Interviewer: The target is a BolA-like protein from Saccharomycetaceae. Its sequence is: MPSEQSIEQKIKSELPQVYNVIVTDISAGCGQSFDVVVVSNEFESKNKLQRSRLINKILKEDIAQIHAFSCKCYTEAEWSKIVI

The starting antibody Fv is: VH: EVQLVQSGAEVKKPGESLKISCKGSGYTFTKDLIGWVRQMPGKGLEWMGDIDPEFNDKTYSEKFKVQVTISADKSISTAYLQWSSLKASDTAMYYCARFDYDDGKNPTGAYDYWGQGTLVTVSS VL: DIVMTQTPLSLSVTPGQPASISCRSSQSLQLSKGINPLHWYLQKPGQSPQLLIYKASNRFSGVPDRFSGSGSGTDFTLKISRVEAEDVGVYYCSQTVDLPITFGQGTKVEIK

Folding the sequences together gives this model.
Amino acid sequence: MPSEQSIEQKIKSELPQVYNVIVTDISAGCGQSFDVVVVSNEFESKNKLQRSRLINKILKEDIAQIHAFSCKCYTEAEWSKIVI
Amino acid sequence: EVQLVQSGAEVKKPGESLKISCKGSGYTFTKDLIGWVRQMPGKGLEWMGDIDPEFNDKTYSEKFKVQVTISADKSISTAYLQWSSLKASDTAMYYCARFDYDDGKNPTGAYDYWGQGTLVTVSS
Amino acid sequence: DIVMTQTPLSLSVTPGQPASISCRSSQSLQLSKGINPLHWYLQKPGQSPQLLIYKASNRFSGVPDRFSGSGSGTDFTLKISRVEAEDVGVYYCSQTVDLPITFGQGTKVEIK
Repeated sequence: MPSEQSIEQKIKSELPQVYNVIVTDISAGCGQSFDVVVVSNEFESKNKLQRSRLINKILKEDIAQIHAFSCKCYTEAEWSKIVI
Repeated sequence: EVQLVQSGAEVKKPGESLKISCKGSGYTFTKDLIGWVRQMPGKGLEWMGDIDPEFNDKTYSEKFKVQVTISADKSISTAYLQWSSLKASDTAMYYCARFDYDDGKNPTGAYDYWGQGTLVTVSS
Repeated sequence: DIVMTQTPLSLSVTPGQPASISCRSSQSLQLSKGINPLHWYLQKPGQSPQLLIYKASNRFSGVPDRFSGSGSGTDFTLKISRVEAEDVGVYYCSQTVDLPITFGQGTKVEIK
């Protein structure tokens, strides 16, 4: 069963220059549904569809084991505008 | 040869349901996304949404997300566009198109191949 | 939403003469590494759209070299060096930088 920590660790392993990864189990801790935020400048050359598929490929095995998954992918510049 | 073949024209009444299809061939279906584009009579092109058949990952235009359901069956290389209750304003040509997401050397990042279109006529 | 504005909306061209279509976006389409996900499509009468130019300036497979694209950021141009009868139809620009994916209003090209 995937966890917040195991998903986070897998993303950081595959994207070692990632700025931030936020993983939230939205199934009340049941490990069945996750919202993920990934912040990386690796997204600077990618549109939103390309960013999403990159993360889906990294988490292919985890997504196959769960009921729901979403990811929001930002550059550091984009992220700074959301936070402040 | 990449081909997208859509189901045939439909004539429906308001309130009826409809599911139209788009079958891909000549490429690995799960490698790329399928998008749906509406063209109202005499009008331009409107993006409705996409599906990534590998991950069942759907993206909808805000305008269309409560009006239609996008789905796919990767075992038969087919994407679908579905209405639970048609309106006369749904009368249009509907295209599917392959979004070339190929992360190989030179991905286009565009809708490179299009289906022939499915004309949907909804008359009261 | 990124609004795509084409000019002109209609163009009547003498065969063999050049044609030029402008596409302007409401915000920059440029990604890093100089990538501009701005694409041009032609919809011939009674047909589906077909890809002509991708990423601003790259001709798609099978597209004649009389078609060329240029531009970056917010201003893009499609040029046809010598218009032929088979080039008649509606030309659309489109961006795939951000969601929703958007198209220009179209430019109808006719032979006079």

Where does the antibody sit?

Designer: On a lysine-rich helical surface and an adjoining loop. Every structure here is predicted, and the binding outcomes are computed from those structures, not measured. Numbering is sequential along each chain.

Interviewer: Each candidate faces the best design so far, the reference. With heavy Gly109Leu/light Leu31Asn, is binding stronger or weaker?

Designer: Stronger, as predicted, so this becomes the reference. Heavy Leu109 grazes target Gln50, where glycine has no steady contact. Light Asn31 stays against target Ser45 and hydrogen-bonds to its backbone, but gives up Lys46. Other contacts shift too, and neither mutation can take sole credit.

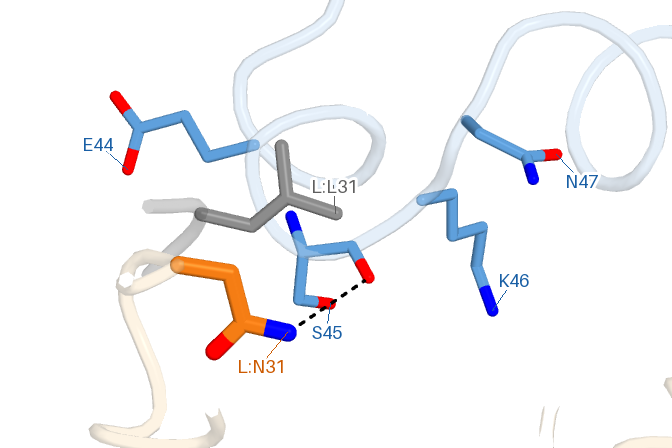
Light Leu31Asn beside target Glu44 through Asn47, with the old side chain gray, the new one orange and target residues blue. The close-ups each come from a single predicted structure, whose polar contacts are dashed; some don't hold up in repeat predictions, and the text doesn't count them.

Interviewer: Should I worry about heavy Phe55Asp/Thr59Tyr?

Designer: Yes, binding is predicted to worsen sharply. In the reference, heavy Phe55 lies against target Arg53, Asn56, Lys57 and Lys60, and heavy Thr59 meets target Leu49. The candidate cannot be placed reliably, so losing the ring's packing is only a possible cause.

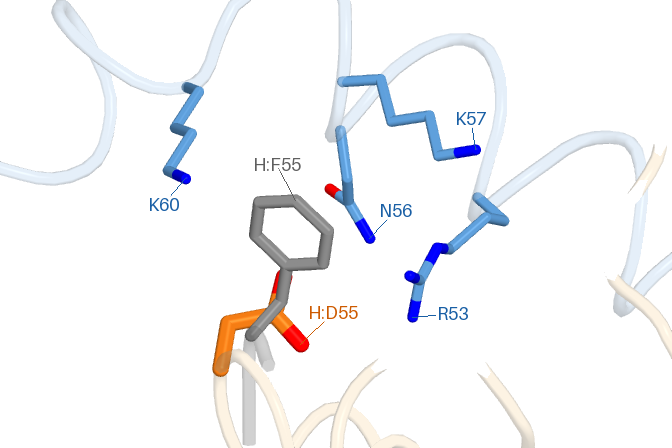
Heavy Phe55Asp laid onto the reference pose, with target Arg53, Asn56, Lys57 and Lys60.

Interviewer: What happens with heavy Asp57Val?

Designer: Predicted binding gets weaker. Aspartate hydrogen-bonds to target Asn56, whereas valine only brushes Asn56 and Ile63. Its nonpolar side chain cannot replace that bond, which may explain the loss in this background.

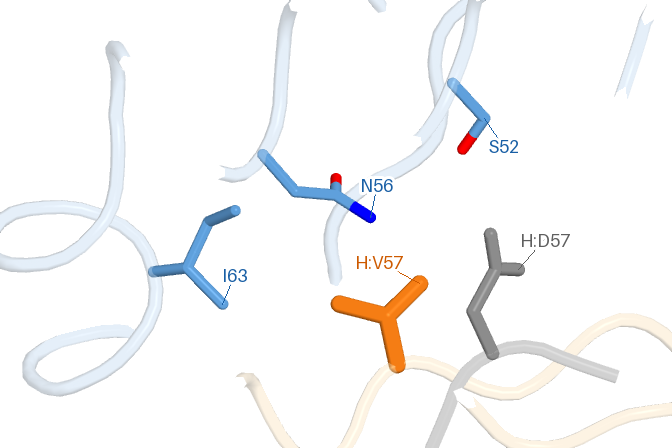
Heavy Asp57Val with target Ser52, Asn56 and Ile63.

Interviewer: Is heavy Phe55His/heavy Asp103Gln/light Asp98Trp a gain or a loss?

Designer: A large predicted loss. It removes the heavy Phe55 ring, the salt bridge from heavy Asp103 to target Lys46, and a light-chain acid near target Lys48. No dependable arrangement emerges, so the new contacts are unknown.

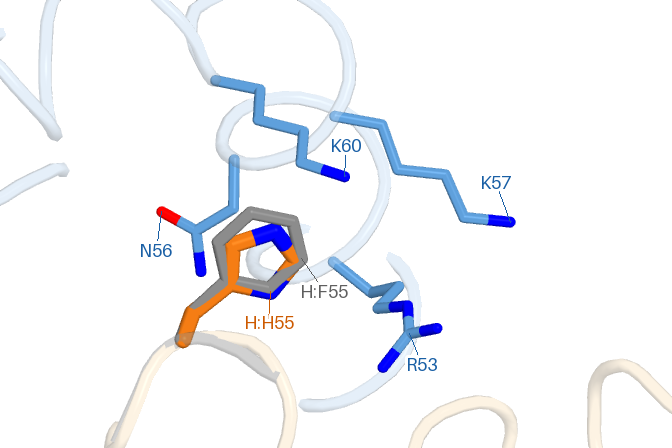
Heavy Phe55His laid onto the reference pose, with target Arg53, Asn56, Lys57 and Lys60.

Interviewer: Pick the word for heavy Leu33Ile/Asp52Asn/Phe55Ile: stronger or weaker?

Designer: Far weaker, by prediction. In the reference, heavy Leu33 touches target Leu49, while heavy Asp52 forms a salt bridge with target Arg53. Neutralizing that acid and replacing the nearby ring could both hurt, but the modelled complex is too uncertain to say.

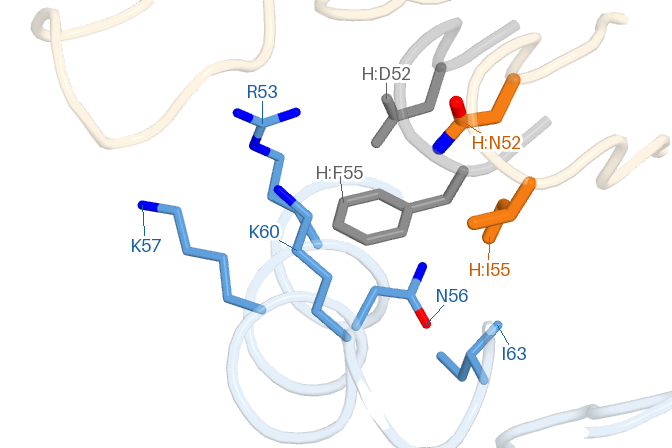
Heavy Asp52Asn/Phe55Ile with target Arg53, Asn56, Lys57, Lys60 and Ile63.

Interviewer: Should I worry about heavy Asp57Val/heavy Tyr101Phe/light Asn31Leu?

Designer: No, it is expected to enhance binding, and it becomes the reference. Heavy Phe101 loses tyrosine's hydrogen bond to target Arg53 but still rests against Leu49, Gln50 and Arg53. Restored light Leu31 covers target Ser45 and Lys46, and light Ser32 regains hydrogen bonds to target Glu44. Heavy Val57 trades a hydrogen bond for packing against target Asn56. Since that mutation fares worse alone, it may just be a passenger.

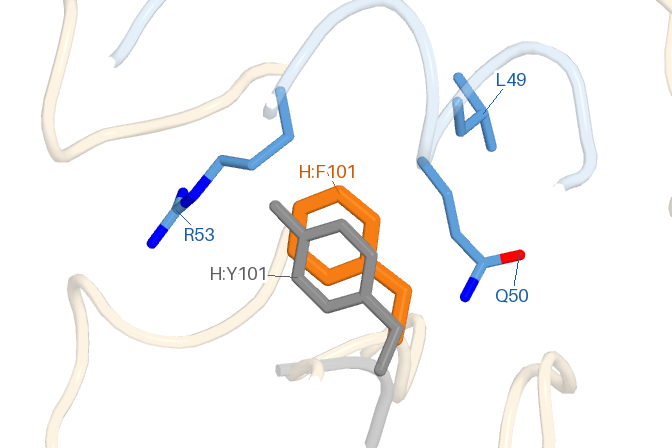
Heavy Tyr101Phe with target Leu49, Gln50 and Arg53.

Interviewer: What happens if we go with light Thr96Ser/Leu99Pro?

Designer: Modelled binding weakens. Light Ser96 keeps the backbone hydrogen bond to target Asn47, but light Pro99 reaches only target Leu49, where leucine also meets Lys48. The bonds from light Ser32 to target Glu44 disappear too. Proline's short, rigid ring may fit this edge less well, though its effect is not isolated.

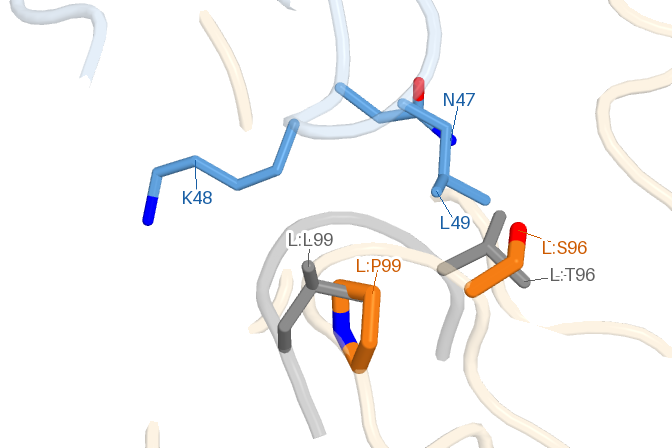
Light Thr96Ser/Leu99Pro with target Asn47, Lys48 and Leu49.

Interviewer: Is heavy Lys31Asp a gain or a loss, in your view?

Designer: Seemingly neither; the prediction is a wash, so lysine stays. Lysine only skims target Arg53 here, while aspartate hydrogen-bonds to it through the backbone. Such a bond needs no particular side-chain charge, which may be why the reversal is tolerated.

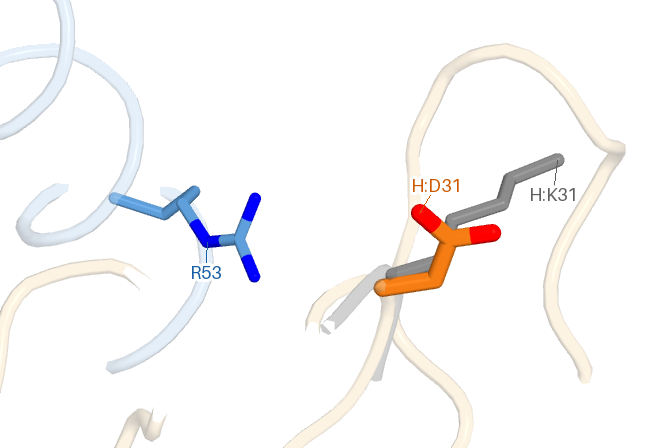
Heavy Lys31Asp with target Arg53.

Interviewer: Stronger or weaker with heavy Phe55Met/Asp103Lys?

Designer: Much weaker, as computed. Heavy Met55 retains target Lys57 and Lys60 but loses Arg53 and Asn56. Heavy Asp103 lies at the edge of target Lys57, while its replacement finds no stable partner. A flexible chain may cover less than a ring, and added positive charge probably suits this basic surface poorly.

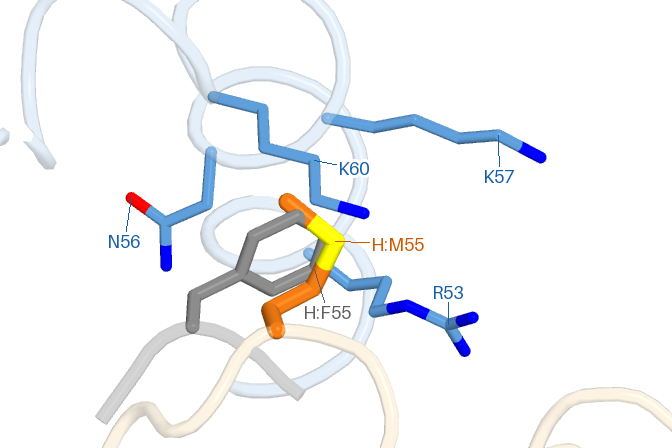
Heavy Phe55Met with target Arg53, Asn56, Lys57 and Lys60.

Interviewer: Is heavy Leu33Ile alone cause for concern?

Designer: No, it seems to leave predicted binding alone, and the reference keeps leucine. Both isomers sit against target Leu49, suggesting that either hydrophobic shape serves.

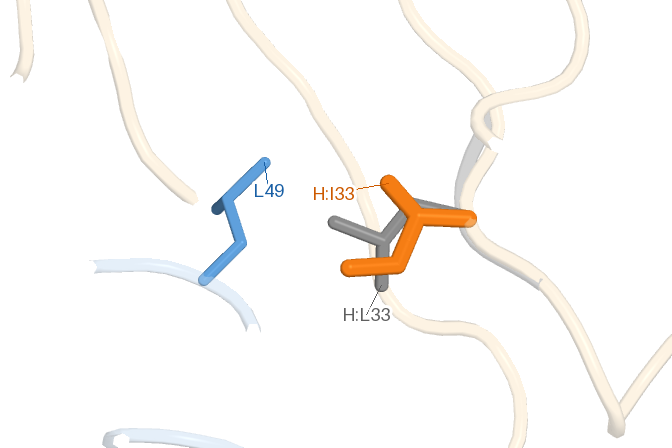
Heavy Leu33Ile with target Leu49.

Interviewer: What does heavy Phe101Ile do to binding?

Designer: It improves in the prediction, giving a new reference. Isoleucine meets the same target residues, Leu49, Gln50 and Arg53, while heavy Lys31 gains a backbone hydrogen bond to target Arg53. A ring is apparently unnecessary here, and the smaller branched side chain may let the neighboring loop settle better.

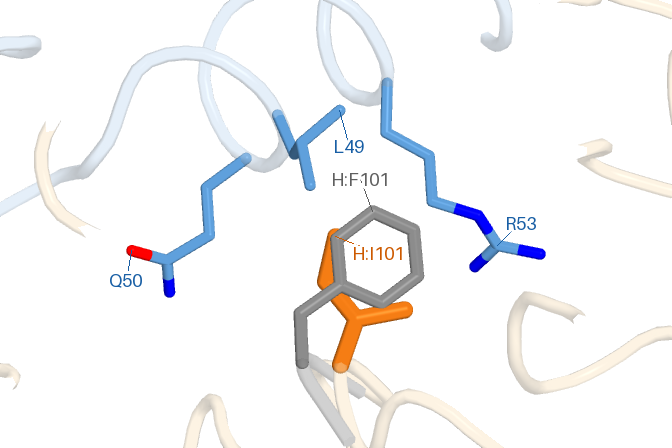
Heavy Phe101Ile with target Leu49, Gln50 and Arg53.

Interviewer: Would you call heavy Lys31Ser a gain or a loss?

Designer: A predicted loss. The backbone bond to target Arg53 goes, and serine makes only glancing contact with target Lys48. The loop may shift, but gaining that bond with aspartate brings no clear benefit, so the contacts explain this only partly.

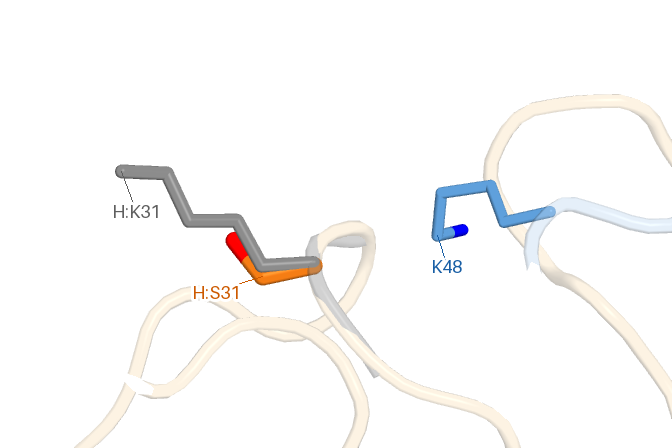
Heavy Lys31Ser with target Lys48, the reference laid onto the candidate's pose.

Interviewer: Which word fits heavy Asp52Asn/Leu109Gly, stronger or weaker?

Designer: Weaker, by a wide predicted margin. Heavy Asn52 offers target Arg53 a hydrogen bond in place of a salt bridge and packing. Heavy Gly109 only grazes target Asn47 and Gln50, losing leucine's fit against Gln50. The bridge from heavy Asp103 to target Lys57 also goes. Lost charge and lost bulk may both contribute.

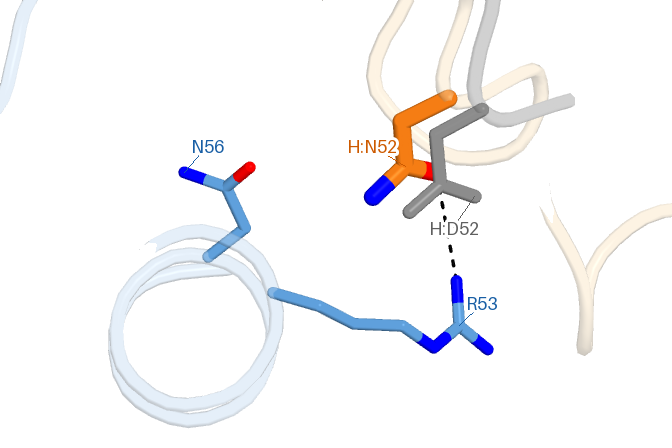
Heavy Asp52Asn with target Arg53 and Asn56.

Interviewer: Should I worry about heavy Phe55Asp/heavy Leu109Tyr/light Leu99Tyr?

Designer: Yes, binding is predicted to worsen greatly, and the antibody sits differently. Heavy Asp55 leaves the ring's patch to pair with target Arg51, close to the like charge of Glu78. Heavy Tyr109 exchanges target Gln50 for faint contact with Ser52 and Arg53. Light Tyr99 keeps target Leu49 and adds Asn47 and Gln50, apparently without compensating.

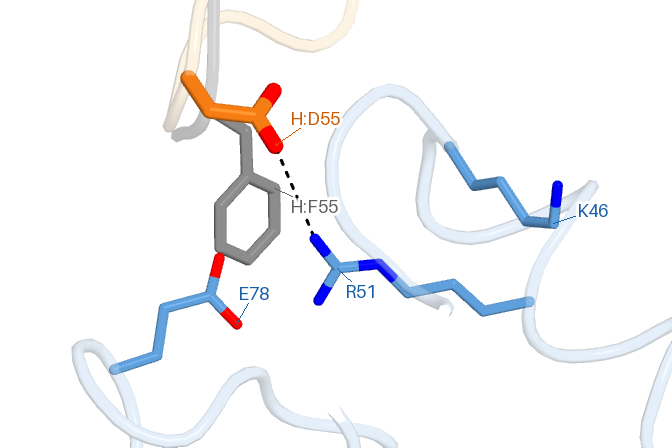
Heavy Phe55Asp with target Lys46, Arg51 and Glu78, the reference laid onto the candidate's pose.

Interviewer: What happens with heavy Leu33Glu/Asp103Trp?

Designer: Computed binding gets far weaker, again in a changed orientation. Heavy Glu33 swaps hydrophobic contact with target Leu49 for contact with Asn47 and hydrogen bonds to the backbone of Lys48 and Leu49. Heavy Trp103 gives up the salt bridge to target Lys57, hydrogen-bonds to Ser52, and spreads over Lys48, Arg51 and Cys71 through Cys73. Plentiful new contacts need not make up for the original fit.

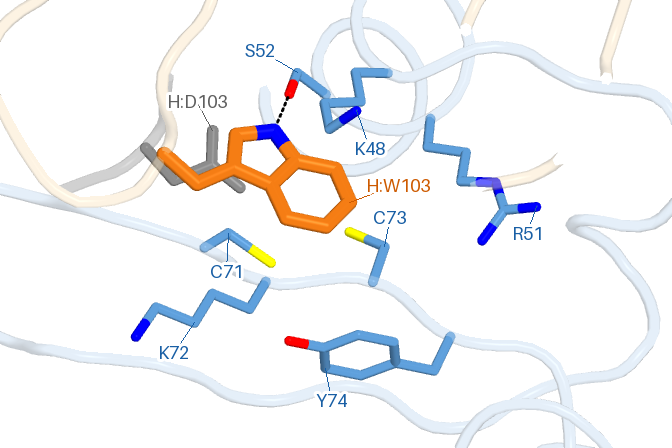
Heavy Asp103Trp with target Lys48, Arg51, Ser52 and Cys71 through Tyr74, the reference laid onto the candidate's pose.

Interviewer: Is heavy Leu109Gly/light Ser32Gly a gain or a loss?

Designer: A loss, as modelled. Heavy Gly109 lets go of target Gln50 and just brushes Asn47. Light Gly32 keeps the backbone-to-backbone bond with target Glu44, but loses serine's packing there and its other bonds to the backbone of Glu44 and Ser45. Either missing side chain could matter.

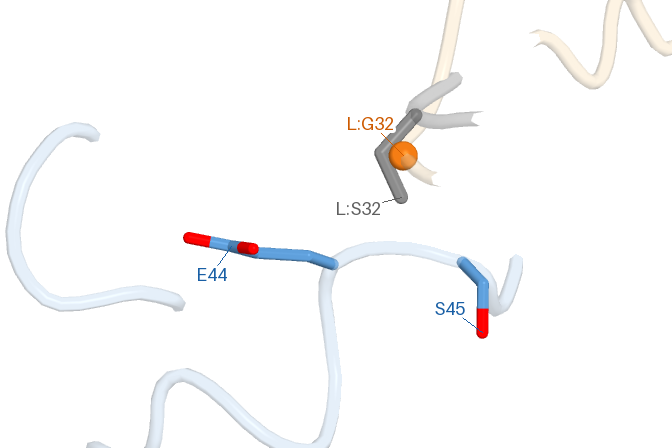
Light Ser32Gly with target Glu44 and Ser45.

Interviewer: Which design comes out best overall?

Designer: The one carrying heavy Asp57Val/Tyr101Ile/Gly109Leu relative to the start, with the light chain back to its starting sequence. Its modelled interface is confident, and its predicted binding is far better than the start's. Its sequence is: VH: EVQLVQSGAEVKKPGESLKISCKGSGYTFTKDLIGWVRQMPGKGLEWMGDIDPEFNVKTYSEKFKVQVTISADKSISTAYLQWSSLKASDTAMYYCARFDIDDGKNPTLAYDYWGQGTLVTVSS VL: DIVMTQTPLSLSVTPGQPASISCRSSQSLQLSKGINPLHWYLQKPGQSPQLLIYKASNRFSGVPDRFSGSGSGTDFTLKISRVEAEDVGVYYCSQTVDLPITFGQGTKVEIK

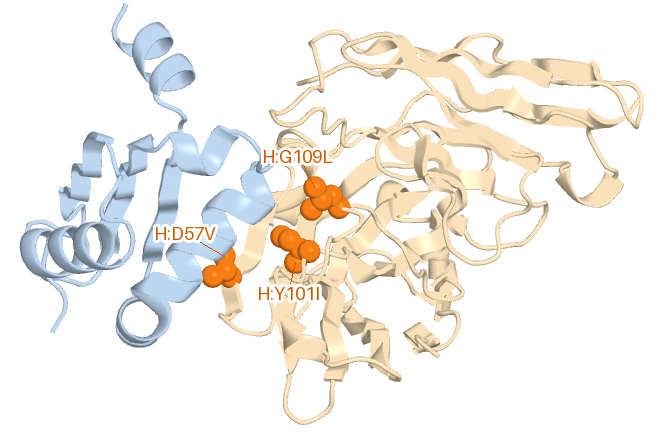
The final complex, target pale blue and antibody pale orange, with side chains that differ from the start as orange spheres.

Interviewer: What does this target want from a binder?

Designer: The predictions favor hydrophobic packing bordered by acids. Heavy Leu33, Phe99 and Ile101 and light Leu99 surround target Leu49, while heavy Leu109 meets target Gln50. Isoleucine does about as well as leucine at heavy 33, and better than phenylalanine at heavy 101. Heavy Asp52, Glu54 and Asp103 pair with target Arg53, Lys60 and Lys57 respectively, and light Asp98 with target Lys48. The backbones of heavy Thr30 and Lys31 also hold target Arg53, while light Leu31 and Ser32 bring packing and hydrogen bonds to the target loop from Glu44 to Lys46.

They also favor keeping heavy Phe55 across target Asn56, Lys57 and Lys60. Every candidate replacing it fares far worse, though each carries other mutations. They disfavor serine at heavy 31, and heavy Asp57Val taken alone. On evidence from combined mutations only, they also argue against removing the acids at heavy 52 and 103, putting charge or proline beside target Leu49, and trimming contacting side chains to glycine.